Tuning a minibinder against an archaeal DUF424 family protein

The starting design was a 75-residue helical minibinder that laid its first helix across strands of the target, an archaeal DUF424 family protein, with the other helices touching either side. All structures and binding outcomes here are computed predictions, and none was measured.

Target sequence: MYVKFHIKGDRTVVAICDKDLIGKTLEDKKQCIEITERFYKGEKKTEKEVAVILQEATNINIIGKKSIALAIKQGVLDKEAVRKIKRIPHAQIYEGN

Starting binder: GFSEEEKEDILYNAKNVYQQLIASEEDSEERKRLRKRARELIKQVKKILGSGNPVLRYEVDNPRELVDSVEEALQ

A model of the two together, with the target as the first chain:
């Protein structure tokens, strides 16, 4: 899995993505998601490393079957919050403070 | 107003644009587009707030808090 930390001031957004998705554009009638290198292609992390990051991060943008399954397993993401785009699961974890 | 499906789509897209806006490069073309999109989306979220609360299926419990976060990011 790729993990990229985006830091602006006191805010951090963590982008998490299955490796095979980089460069794809997923579009249906409701939305379009570009899986760009700038936002999603961070460092390669093991499942164990990503599990730790998932427990600590407050703002997460996460896409892919493997990445989403891990987030659900870690208890940080409710299955009901997952949206599928061209059969690829995507979710945001957002805390507003 | 918006159907329940449209409300969910608007809130979902607003969260995504917020996160991408925070992540965008200063003075980039992408940041300019994201700022414009964010302004459009928060107008729609404010309409949702004025018409009543949607049933939210993800972890954002308060659309007003999302509007505040986007507006802060736009400054």
């Amino acid at each position: 899995m790729y993990v990229k930390f985006h830091i602006k001031g006191d805010r951090t957004v963590v982008a998490i993505c299955d490796k095979d998705l980089i460069g794809k554009t997923l579009e249906d009638k409701k939305q379009c998601i570009e899986i760009t290198e700038r936002f999603y292609k961070g460092e390669k992390k093991t499942e164990k490393e990503v599990a730790v990051i998932l427990q600590e991060a407050t703002n997460i943008n996460i896409i892919g079957k493997k990445s989403i399954a891990l987030a659900i397993k870690q208890g940080v993401l409710d299955k009901e919050a997952v949206r599928k785009i061209k059969r690829i699961p995507h979710a945001q974890i957002y805390e507003g403070n | 107003g918006f159907s329940e499906e449209e409300k969910e789509d608007i809130l979902y897209n607003a969260k995504n644009v917020y996160q991408q806006l925070i992540a965008s490069e200063e003075d980039s073309e992408e940041r300019k587009r994201l700022r414009k999109r964010a302004r459009e989306l928060i107008k729609q979220v404010k309409k949702i707030l004025g018409s009543g609360n949607p049933v939210l299926r993800y972890e954002v419990d308060n659309p007003r808090e999302l509007v505040d976060s986007v507006e802060e990011a736009l400054q």

On the binder's first helix, Y12 rested against the target's R83, H90 and Q92, while Q19 hydrogen-bonded to the target's N61 and the backbone of I60 and I93. Binder Y18, L66 and S69 gathered around the target's Y94.

So here's the deal with trial 1, which changed Q to L at position 19, I to Q at 22 and A to H at 23: it was predicted to bind far worse. No reliable pose emerged. Leucine could not make glutamine's hydrogen bonds, position 22 turned polar beside the target's V13, and histidine may have crowded the target's H6 and F39. Any of these could have mattered.

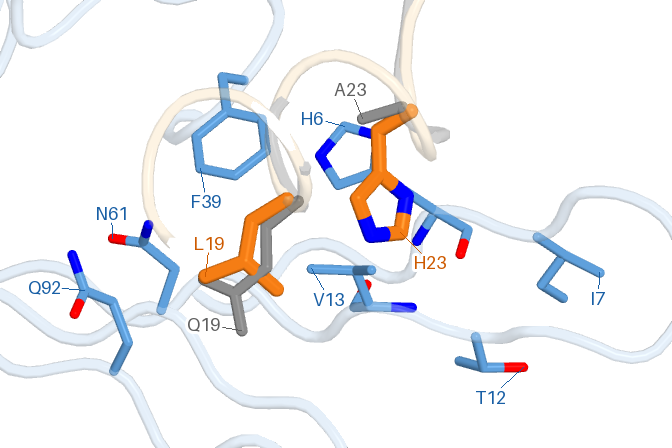
Q to L at 19 and A to H at 23, overlaid on the earlier pose near target H6, V13, F39 and N61, with old side chains gray, new ones orange and target residues blue. The close-ups each come from a single predicted structure, whose polar contacts are dashed; only those that persist from model to model count as bonds in the text.

Following Q to H at position 20 in trial 2, the binder was predicted to bind far more strongly. Both side chains lay against the target's F39. An aromatic ring may suit that phenylalanine better than an amide, though no new contact appeared to account for the gain. This became the running best.

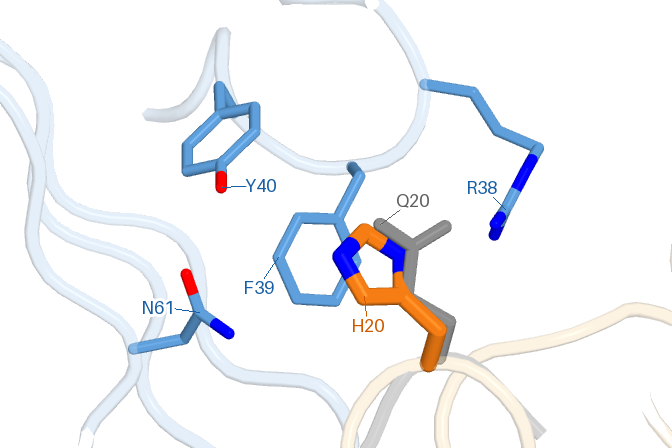
Q to H at 20, with target R38, F39, Y40 and N61.

In trial 3, Q to R at position 19, I to A at 22 and Y to I at 58 made predicted binding far weaker. The binder could not be placed with confidence. Arginine may have been too long for glutamine's niche, alanine offered less to the target's V13, and the tyrosine touching the target's E80 and A81 was gone.

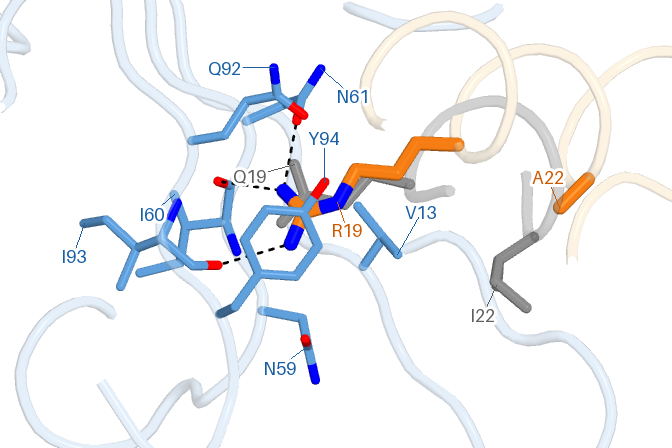
Q to R at 19 and I to A at 22, with target V13, N61, Q92 and Y94.

Modelled binding after trial 4, with R to V at position 31, R to K at 57 and Y to H at 58, was far weaker. Valine removed a likely repulsion with the target's K8, but position 58 lost its contacts and position 57 still had none. The pose shifted, bringing binder R35 and R39 near the target's similarly charged R11.

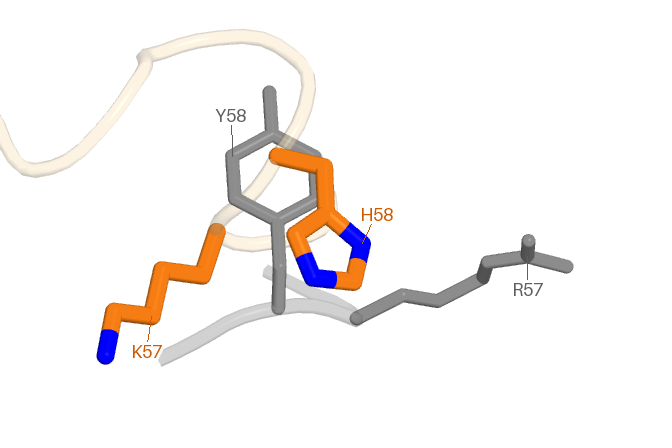
Y to H at 58 and R to K at 57, with the old binder laid onto the new pose and no target residue close enough to draw.

Trial 5 carried N to G at position 16, I to V at 22 and S to D at 69, and was predicted to outperform the running best. Glycine gave up a hydrogen bond to the target's N61, valine touched the target's R11 as well as V13, and aspartate kept serine's hydrogen bond to the target's Y94. Binder Y12 and K15 also gained hydrogen bonds with the target's Q92, perhaps because the helix settled closer. The credit could not be divided, and all three changes were carried forward.

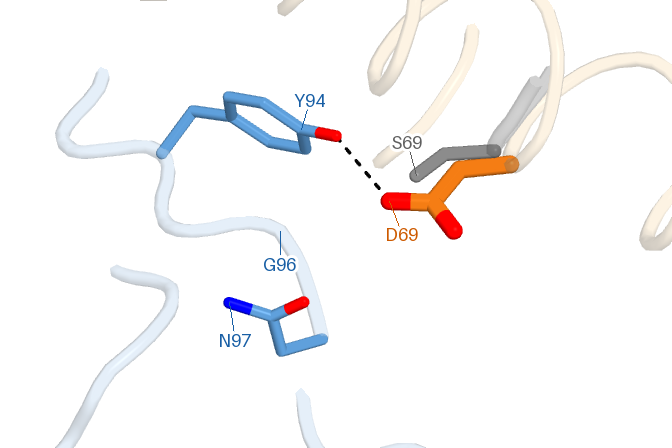
S to D at 69, with target Y94, G96 and N97.

Here's the deal with trial 6, Q to M at position 19 plus D to K at 61: predicted binding was about the same. Methionine traded glutamine's hydrogen bonds for broad contact with the target's V13, N59, I60, N61, Q92 and Y94. Position 61 stayed clear of the target. Neither change was kept.

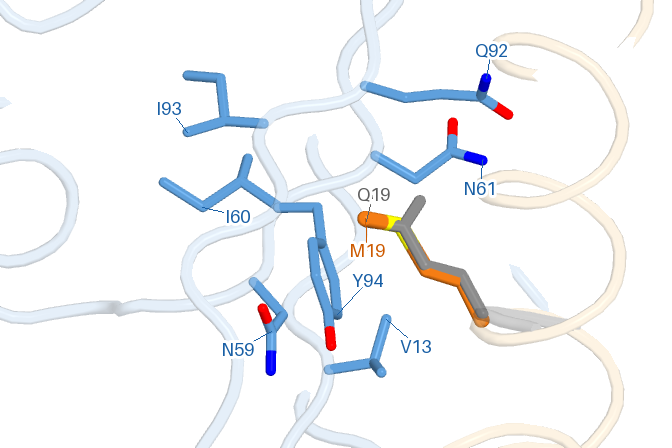
Q to M at 19, with target V13, N59, I60 and N61.

Following Q to M at position 19 alone in trial 7, the binder was expected to bind about as strongly as before. Methionine filled the same niche, suggesting that a flexible, unbranched side chain could make up in packing what it lost in hydrogen bonds. Glutamine stayed.

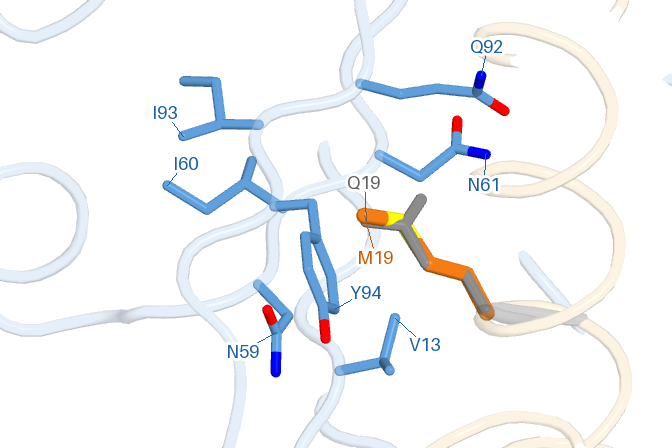
Q to M at 19, with target V13, N61, Q92 and Y94.

On the prediction for trial 8, Y to H at position 12, E to Q at 30 and L to M at 66 would make binding far weaker. Histidine no longer reached the target's H90, the salt bridge from position 30 to the target's R38 became a hydrogen bond, and methionine let go of the target's Y94. With separate patches disturbed, no single change could be blamed.

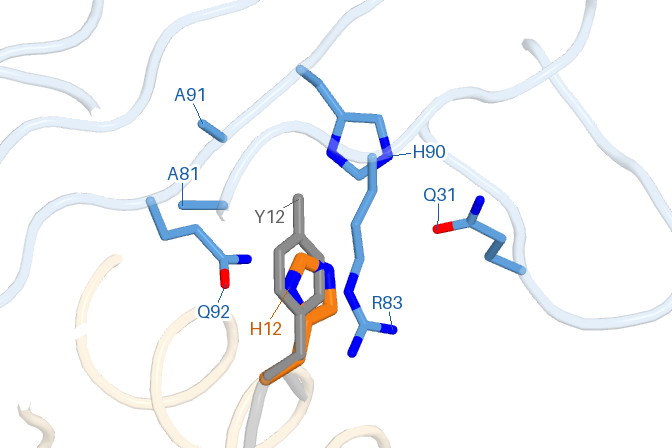
Y to H at 12, with target R83, H90 and Q92.

Computed binding after trial 9, with Y to H at position 18 and E to V at 25, was far weaker. Histidine still touched the target's Y94 and even hydrogen-bonded to it, while valine only grazed the target's R38, where glutamate had rested. Binder K15 and Q19 lost hydrogen bonds to the target's backbone, hinting at a less well seated first helix.

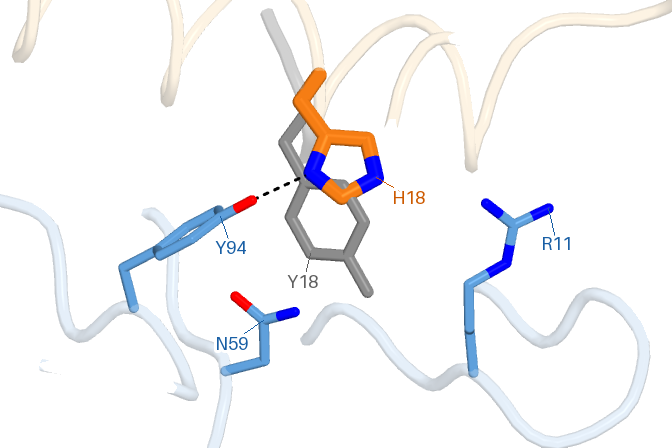
Y to H at 18, with target R11, N59 and Y94.

In trial 10 the binder carried E to A at position 59, and fell far short of the running best in predicted binding. This loop glutamate had formed a salt bridge with the target's R83, which alanine could not replace. Binder K15 also came away from the target's Q92, so the effect seemed to spread beyond the loop.

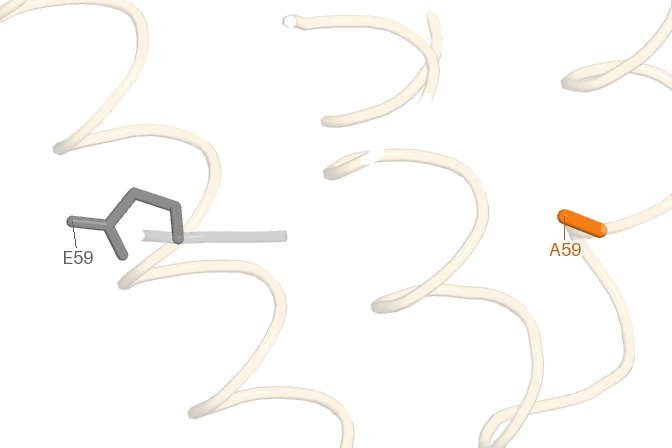
E to A at 59, with the old binder laid onto the new pose and no target residue close enough to draw.

So here's the deal with D to F at position 69 in trial 11: it was modelled to bind far worse. Phenylalanine still touched the target's Y94 but could not hydrogen-bond to it, and the backbone hydrogen bonds from binder E65 and L66 to that tyrosine vanished too. The bulky ring probably disrupted a snug polar arrangement.

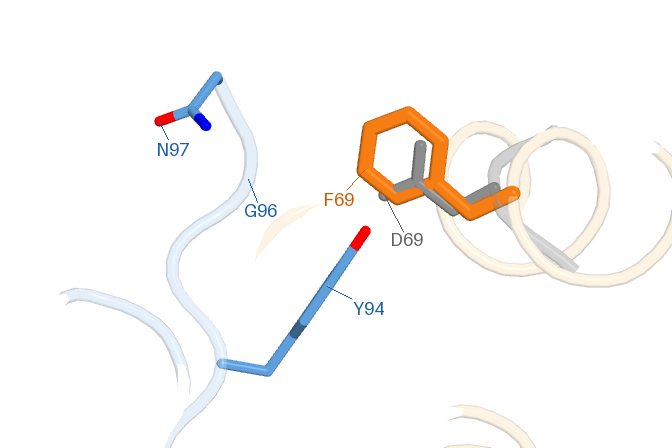
D to F at 69, with target Y94, G96 and N97.

Following D to K at position 61 and A to L at 73 in trial 12, the binder was predicted to bind more strongly. Lysine only brushed the target's N97, while leucine settled against the target's R11, which alanine had scarcely reached. Arginine's long stem offers a greasy surface, and the lysine had shown no benefit in trial 6, so leucine was the likelier contributor. Both changes entered the running best.

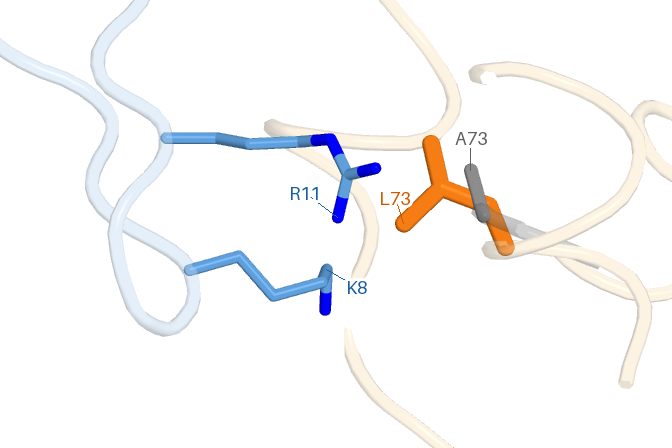
A to L at 73, with target K8 and R11.

In trial 13, H to D at position 20, V to D at 22 and L to E at 73 made predicted binding far weaker. No dependable pose was found. Acids had replaced side chains lying against the target's F39, V13 and R11. Even near an arginine, burying those charges probably cost more than it returned.

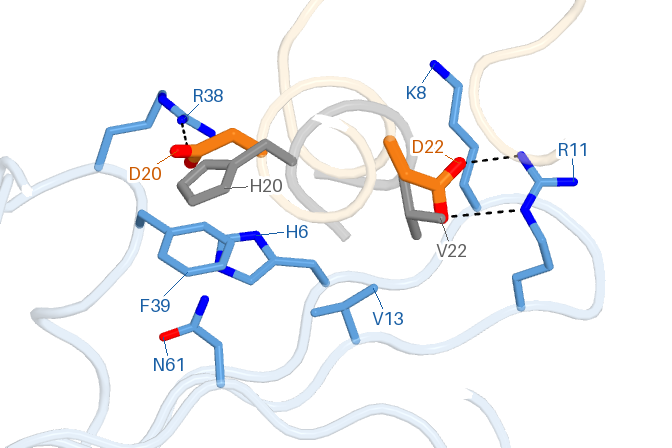
V to D at 22 and H to D at 20, with target R11, V13, R38 and F39.

Predicted binding after Y to H at position 18 alone, in trial 14, was far weaker. In the running best, this tyrosine touched the target's Y94 and R11 and hydrogen-bonded to the arginine. The shorter histidine reached only Y94, and binder D69 lost its salt bridge to R11. This suggested that histidine had been a liability in trial 9 as well.

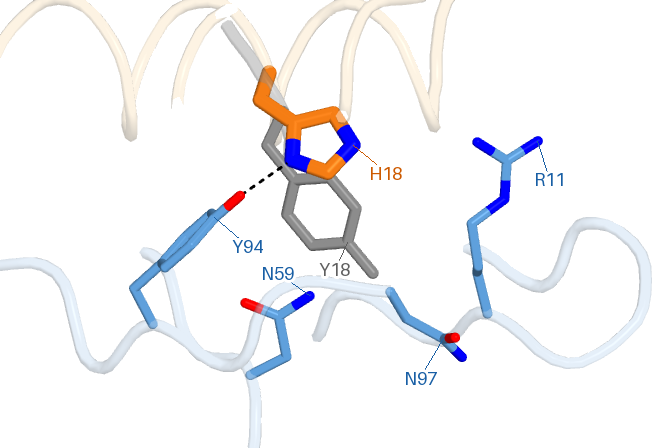
Y to H at 18, with target R11, N59, Y94 and N97.

Trial 15 carried Q to M at position 19 and N to Y at 53, and roughly matched the running best in predicted binding. Methionine again swapped hydrogen bonds for packing around the target's V13 and N61, and position 53 made no lasting contact either way. Neither change was adopted.

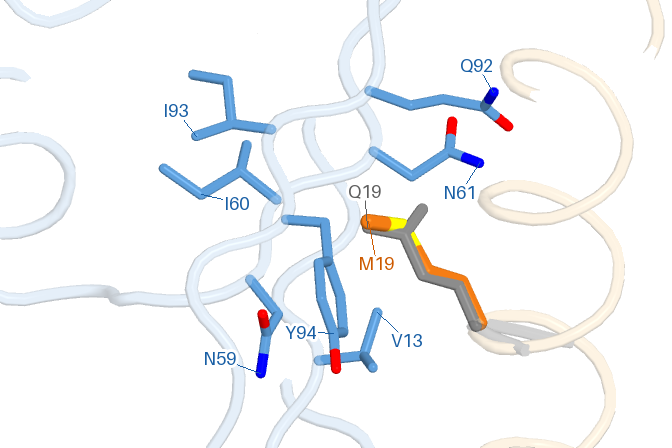
Q to M at 19, with target V13, I60, N61 and I93.

Here's the deal with trial 16, Y to Q at position 12, Y to W at 18 and D to E at 69: it was predicted to bind far worse. Glutamine lost tyrosine's hold on the target's H90. Tryptophan kept the target's Y94 but left R11 for V13 and N59, and glutamate retained none of aspartate's contacts. The pose moved, and the individual effects could not be separated.

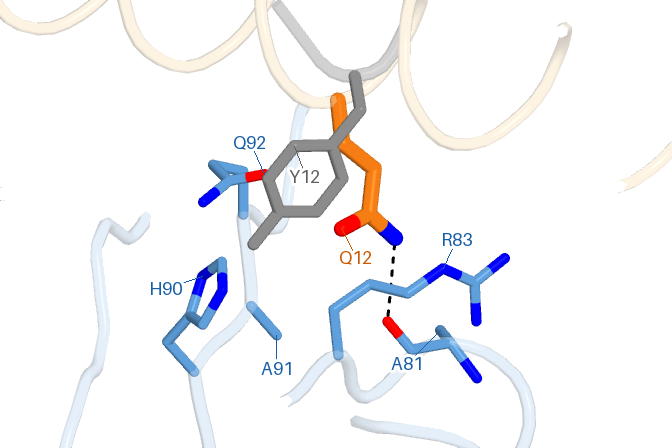
Y to Q at 12, with target A81, R83, H90 and Q92.

Following Y to D at position 12, E to F at 59 and L to W at 66 in trial 17, the binder was expected to bind more weakly. Aspartate lost the target's H90 but formed a salt bridge with R83, which may have softened the drop. Phenylalanine and tryptophan both touched the target's Y94. The replaced glutamate had by then only skimmed the target's A81, so its earlier salt bridge was not a fixed feature.

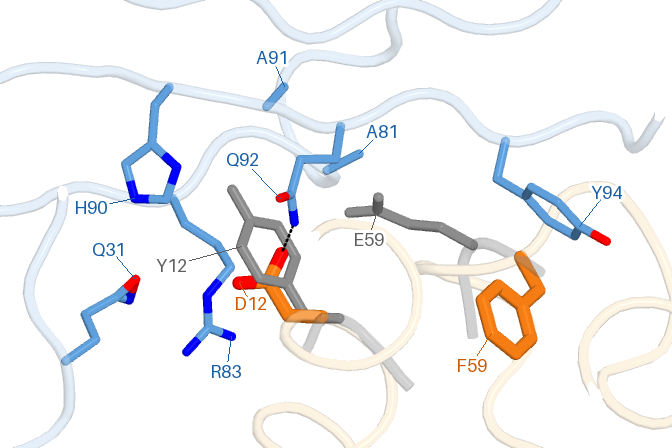
Y to D at 12 and E to F at 59, with target R83, H90, Q92 and Y94.

The best design overall came from trial 12. It differed from the start by G16, H20, V22, K61, D69 and L73, and was predicted to bind far better, with a confidently modelled interface.

Final binder: GFSEEEKEDILYNAKGVYQHLVASEEDSEERKRLRKRARELIKQVKKILGSGNPVLRYEVKNPRELVDDVEELLQ

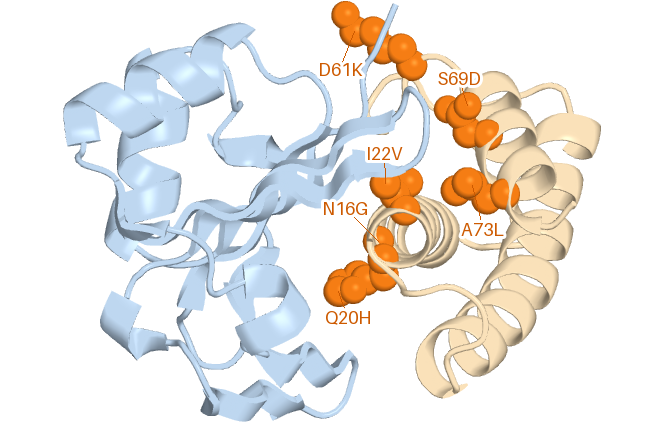
The final complex, with the target pale blue, the binder pale orange and the changed side chains as orange spheres.

For this target, the predictions favor a first helix with tyrosine at 12 reaching the target's H90 and Q92, tyrosine at 18 spanning its R11 and Y94, and histidine at 20 against its F39. The evidence for 18 and 20 came from single changes, while position 12 was only varied in combination. Position 19 accepted glutamine or methionine, and position 22 appeared to suit valine or isoleucine over the target's V13.

Around that helix, the predictions favor a small polar residue such as aspartate at 69 beside the target's Y94, probably leucine at 73 against its R11, and keeping glutamate at 59. They argue against histidine at 18, alanine at 59 and phenylalanine at 69. More tentatively, since these came in groups, they discourage leucine or arginine at 19, replacing the tyrosines at 12 or 58, and putting acids into the packed positions 20, 22 and 73.